Nanobody variants against phosphoribosyl-AMP cyclohydrolase

An isoleucine on a helix of the target, phosphoribosyl-AMP cyclohydrolase, marked the site, with hydrophobic side chains of the starting nanobody gathered around it. None of these binders was made or assayed; structures and outcomes alike were computed.

Target sequence: MKRDYFITLEQKSNNSLLALPEVIEQLAFNEQGLIPVITQDANTQSVLMFAWMNKEALAQTIATQRMTYWSRSRQQLWIKGETSGSWQKLLAMSLDCDGDVILCEVEQQGAACHTGRKSCFYLHVDVDSQHVRITDSNEL

Starting nanobody: EVQLVESGGGLVQPGRSLTLSCAASGFGEELFLEGWYRQAPGKQRELVAAIVFDLIVYADSVKGRFTISRDNAKNSIYLQMNSLRPEDTALYYCAAKRYLNEGFYWGQGTQVTVSS

Residues are numbered sequentially along each chain, without an antibody numbering scheme. That isoleucine, target I62, met binder F32 and L33 of CDR1 and V52 of CDR2. CDR2 also covered target L20, P21 and I24, the framework lay against target E56, A63 and T64, and CDR3 reached target Q65, L90 and L91. Each variant was built on and compared with the parent sequence, meaning the best design up to that point.

1. F32W/A50L/V52T. Binder F32 and V52 had rested against target I62, while A50 grazed target A63. The variant was predicted to bind worse and was dropped. It had no reliable modelled placement. Added bulk or a more polar side chain near target I62 may have spoiled the fit, but no single substitution could be blamed.

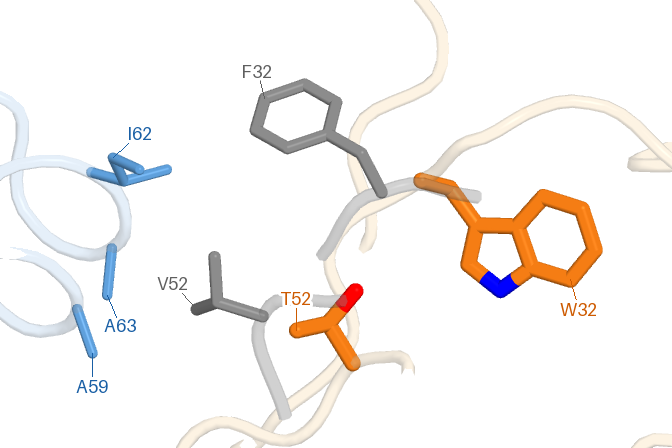
V52T and F32W, overlaid on the parent pose near target A59, I62 and A63, with old side chains gray, new ones orange and target residues blue. Here and below, any dashes link polar atoms that lie close in one sampled model; the text goes by what most predictions agree on, which may be fewer bonds.

2. N101W. In CDR3, N101 had hydrogen-bonded to the backbone of target L91. The binder with N101W matched the parent sequence in predicted binding and was not kept. Tryptophan found no lasting partner, binder L100 left target L90, and binder D54 no longer sat near the like charge of target E25. These changes may have been minor or offset one another.

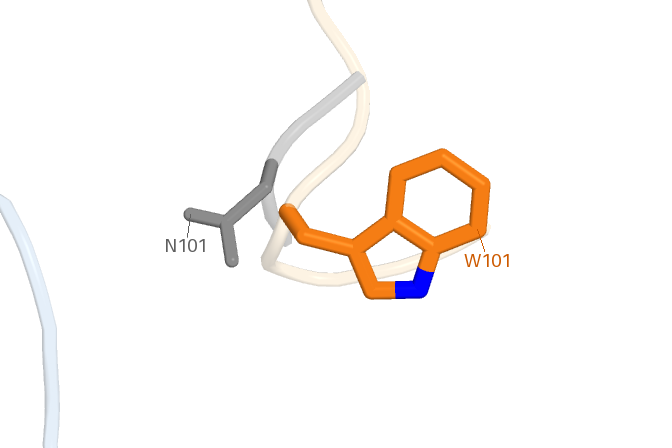
N101W, with the parent binder overlaid on the variant's pose.

3. N101S. The same asparagine, bonded to target L91, was shortened to serine. On its own, N101S appeared neutral for computed binding, so asparagine stayed. Serine made no persistent contact, while binder F104 settled against target Q65. Together with the tryptophan result, this suggested that the original hydrogen bond contributed little.

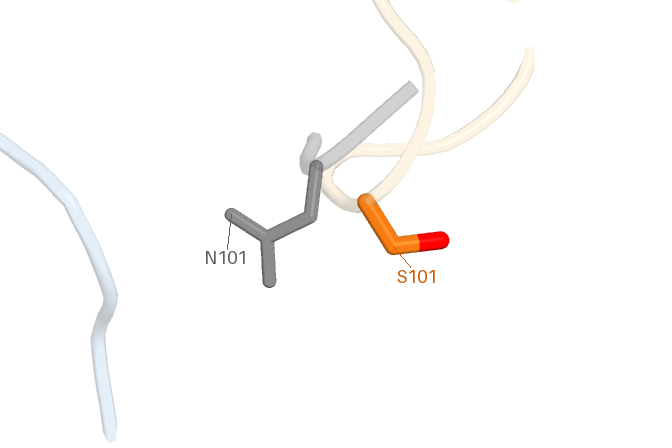
N101S, with the parent binder superimposed on the new pose.

4. L55T. In CDR2, L55 had lain against target K55 and A59. With L55T, affinity was predicted to increase, and the substitution was carried forward. Threonine retained only the contact with target A59, and binder L100 lost target L90. A small polar residue may suit this spot beside charged target side chains better than leucine, though the contacts alone did not explain the gain.

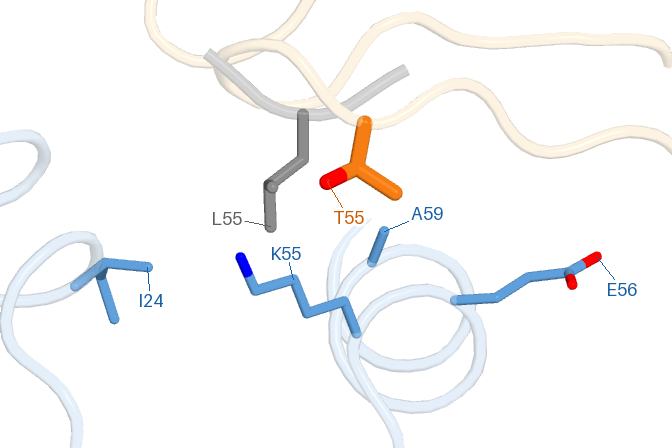
L55T beside target I24, K55, E56 and A59.

5. L33W/V57N. Binder L33 had touched target I62 and A63, and V57 had covered target E56, A59 and Q60. This variant was dropped, with far worse predicted binding. No trustworthy pose emerged. Tryptophan may have been too large to lie against the helix, or asparagine too polar to replace valine; the two effects were not separated.

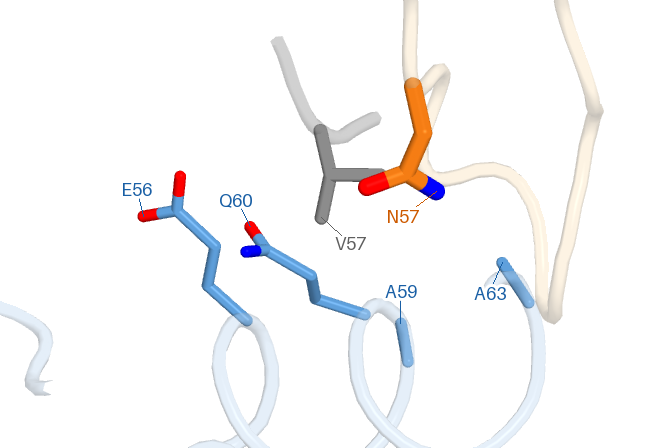
V57N with target E56, A59, Q60 and A63.

6. F104N. In CDR3, F104 had only brushed target A63 and Q65. The binder carrying F104N was computed to equal the parent sequence, which was retained. Asparagine held no stable contact, so the ring had probably supplied little at this edge of the interface.

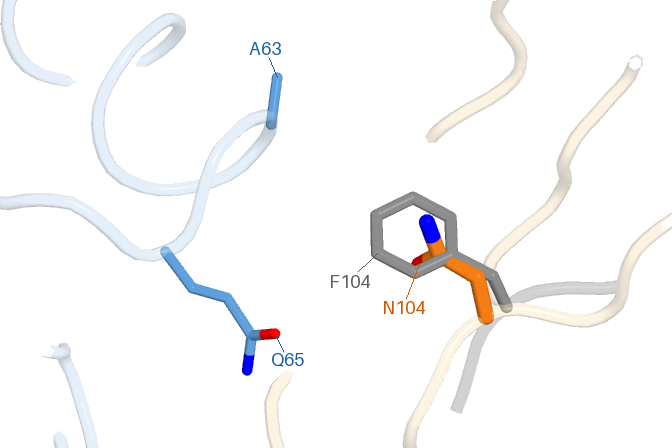
F104N near target A63 and Q65.

7. F32L. In the parent sequence, F32 had contacted target L20 and I62. Taken alone, F32L appeared to favor binding in the model, and it was adopted. Leucine kept only target I62. Binder F53 gained contact with that isoleucine as L33 lost it, and L100 returned to target L90. The smaller hydrophobic side chain may have let the neighboring loops settle more comfortably.

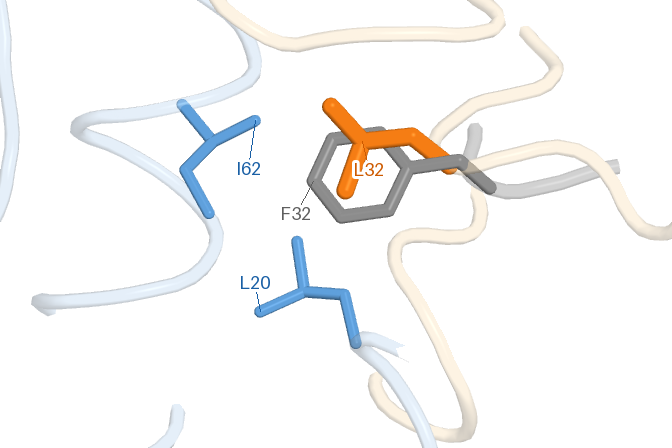
F32L with target L20 and I62.

8. L33V/F53V/I56P. Binder L33 had touched target A63, F53 had spanned target L20, P21, I24 and I62, and I56 had lacked a regular partner. With these substitutions, affinity was expected to stay put, and none was kept. V33 still met target A63, V53 met target P21, I24 and E25, and P56 remained unengaged. Binder L32 picked up target L20, while V52 gained target A63 and L47 lost it. Such repacking may have compensated for the missing ring.

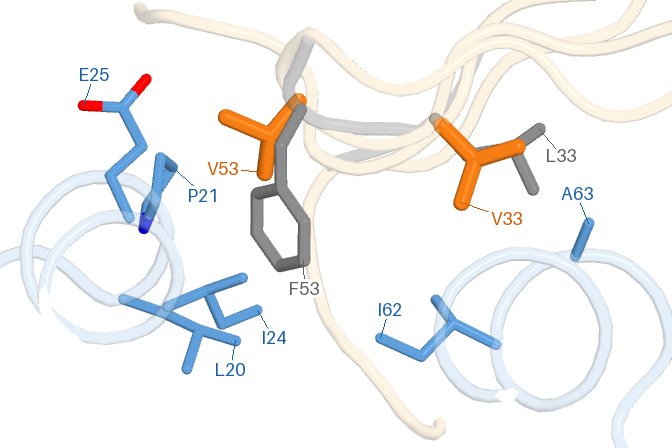
F53V and L33V among target L20, P21, I24, E25, I62 and A63.

9. F104Y. This added a hydroxyl to the binder ring that had skimmed target A63 and Q65. The variant bound worse in the prediction and was discarded. Y104 did form a hydrogen bond to the backbone of target A63, so the contacts did not account for the decline. Possibly the bond failed to repay the cost of stripping water from the hydroxyl.

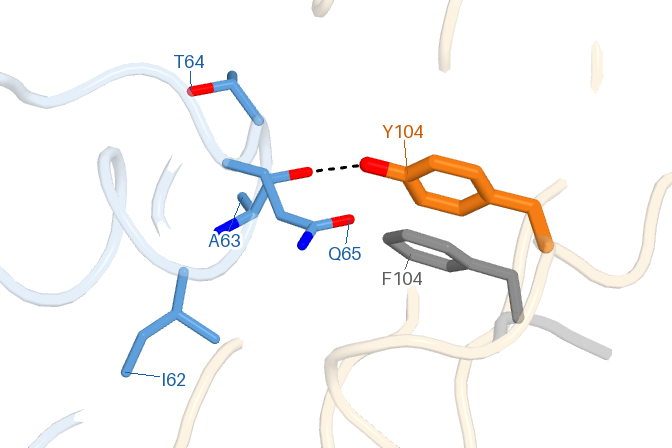
F104Y beside target I62, A63, T64 and Q65.

10. F53Y/N101L. Binder F53 had covered target L20, P21, I24 and I62, whereas N101 by now had no consistent contact. The binder with both substitutions was predicted to outbind the parent sequence and replaced it. Y53 kept target P21 and hydrogen-bonded to target E25. L101 lay against target L90 and L91, and its backbone bonded to target Q65. Binder L32 gained target L20, K97 bonded to the backbone of target I62, and L100 moved from target L90 to M93. Either the polar link or the leucine packing could have helped; neither was isolated.

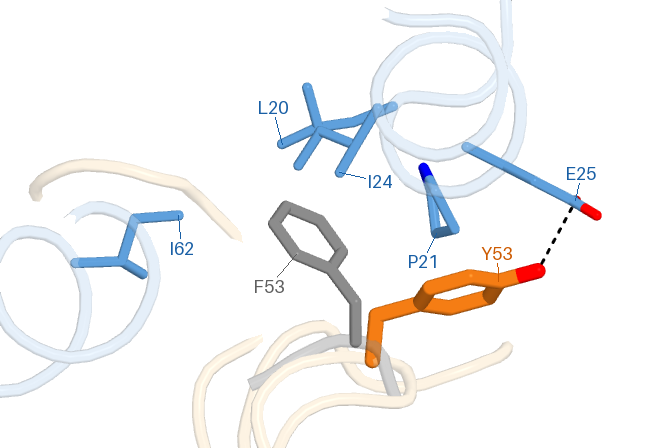
F53Y with target L20, P21, I24, E25 and I62.

11. D54S. Binder D54 had no lasting contact in this parent sequence. By itself, D54S appeared neutral for predicted binding and was set aside. Serine only grazed target E25. Binder Y53 took over target L20 from L32, and K97 lost its bond to target I62. Removing a negative charge near the glutamate was apparently not enough.

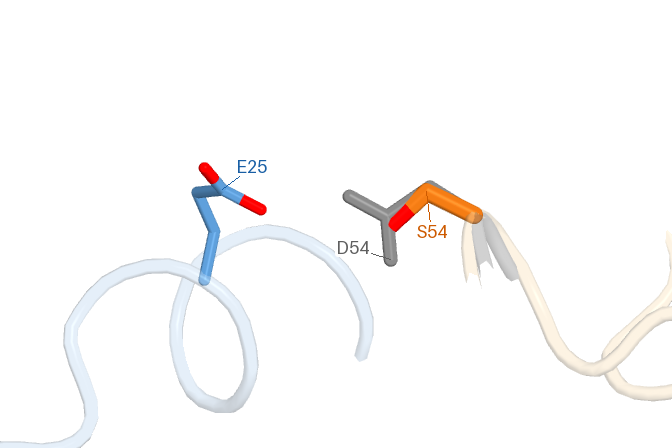
D54S near target E25.

12. Y53A/D54S/K97R. Binder Y53 had engaged target P21 and E25, D54 had been free, and K97 had bonded to the backbone of target I62. With this combination, predicted affinity rose, and the variant became the parent sequence. A53 rested against target E25, which S54 hydrogen-bonded through both backbone and side chain. R97 kept the bond to target I62 and also packed against it, and L32 gained target P21. Since D54S alone had been neutral, shrinking binder residue 53 may have let serine reach the glutamate, although arginine could also explain the gain.

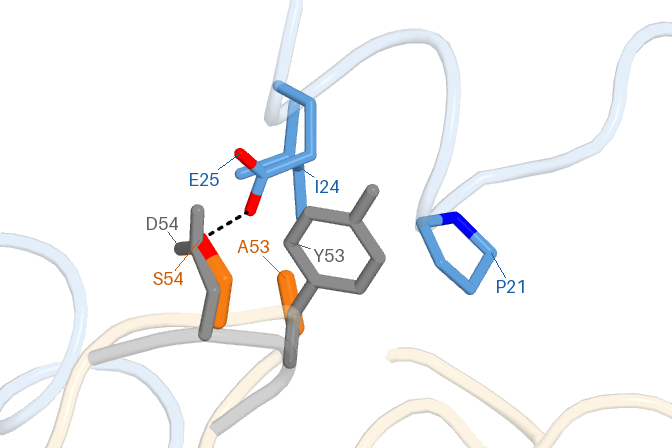
Y53A and D54S with target P21, I24 and E25.

13. L32F. Binder L32, then touching target L20 and P21, was returned to phenylalanine. The variant was a weaker predicted binder and was dropped. The ring reached target L20, P21, I24 and I62, and the backbone of L101 bonded to target Q65. However, binder E30 lost target P21, and both the A53 contact and the S54 backbone bond to target E25 disappeared. The ring probably displaced its neighbors, consistent with the earlier preference for leucine.

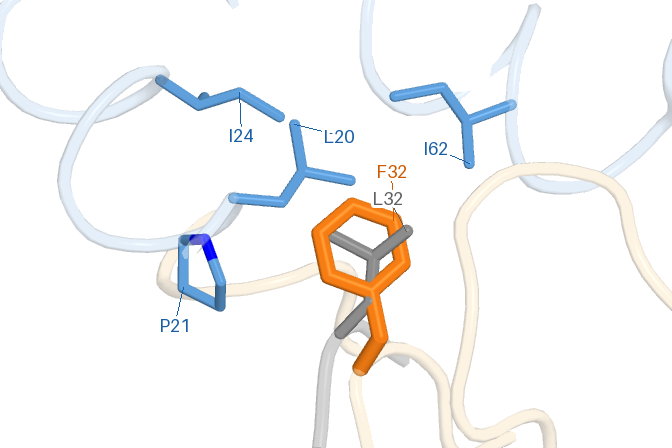
L32F among target L20, P21, I24 and I62.

14. R98F. In CDR3, R98 had made no sustained contact. The binder with R98F was level with the parent sequence in modelled binding and was not retained. Phenylalanine likewise found no partner, suggesting that the position lay outside the interface. Packing of A53 on target E25 and of R97 on target I62 lapsed without evident cost.

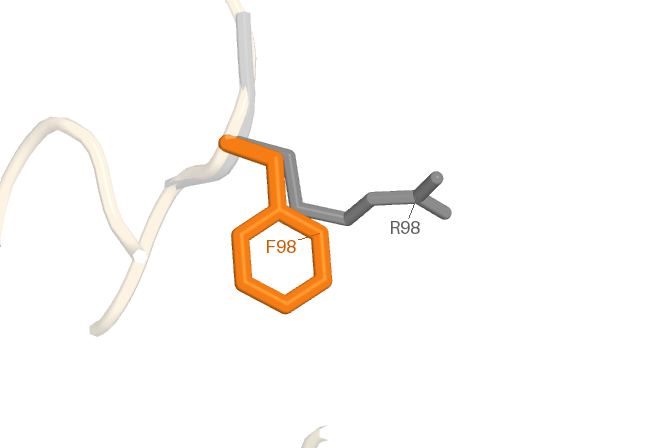
R98F on the binder.

15. R97I/L101V. Binder R97 had bonded to and leaned on target I62, and L101 had contacted target Q65, L90 and L91. Taken together, the substitutions appeared to disfavor computed binding and were rejected. I97 only skimmed target I62 and Q65, and V101 disengaged. Binder L100 lost target I62 as L33 gained it, A53 shifted from target E25 to P21, and binder D60 left the like charge of target E82. The shorter, β-branched side chains probably lacked reach, though their separate shares were unknown.

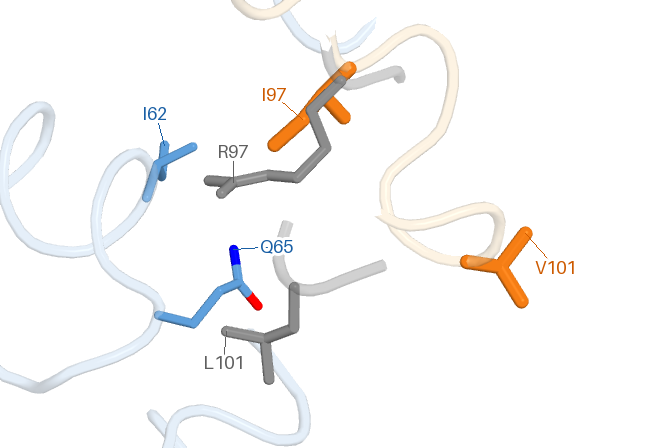
L101V and R97I near target I62 and Q65, with the parent binder overlaid on the variant's pose.

The best design overall was variant 12, carrying F32L/F53A/D54S/L55T/K97R/N101L relative to the start. It was predicted to bind far better than the starting nanobody, and its interface was modelled with confidence.

Final sequence: EVQLVESGGGLVQPGRSLTLSCAASGFGEELLLEGWYRQAPGKQRELVAAIVASTIVYADSVKGRFTISRDNAKNSIYLQMNSLRPEDTALYYCAARRYLLEGFYWGQGTQVTVSS

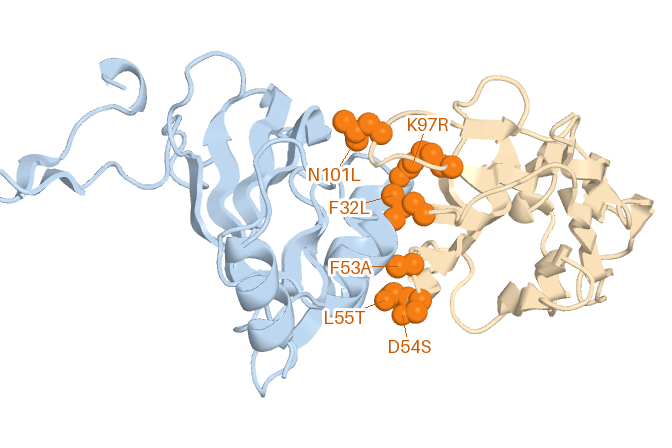
The final complex, with the target pale blue, the binder pale orange and side chains that differ from the start as orange spheres.

The predictions favored a binder that covers target L20, P21, I62 and A63 with moderately sized hydrophobic residues. The clearest single-substitution evidence was for leucine over phenylalanine at binder position 32, and for threonine over leucine at binder position 55, beside target K55 and A59. Binder L33, L47, V52 and V57 lined the helix bearing target I62, supported by a hydrogen bond from Y37 to the backbone of target A63 and a salt bridge from binder K63 to target E56.

Other predicted preferences emerged only in combinations: a small A53 with a hydrogen-bonding S54 opposite target E25, a long R97 reaching the backbone of target I62, and L101 against target L90 and L91. Next to it, binder L100 bridged target L20, I62 and M93.

The predictions argued against an aromatic ring at binder position 32, tyrosine at 104, shortening 97 and 101 together, and combining bulkier and more polar residues along the helix, as in L33W/V57N. An added contact or hydrogen bond did not by itself signal better predicted binding.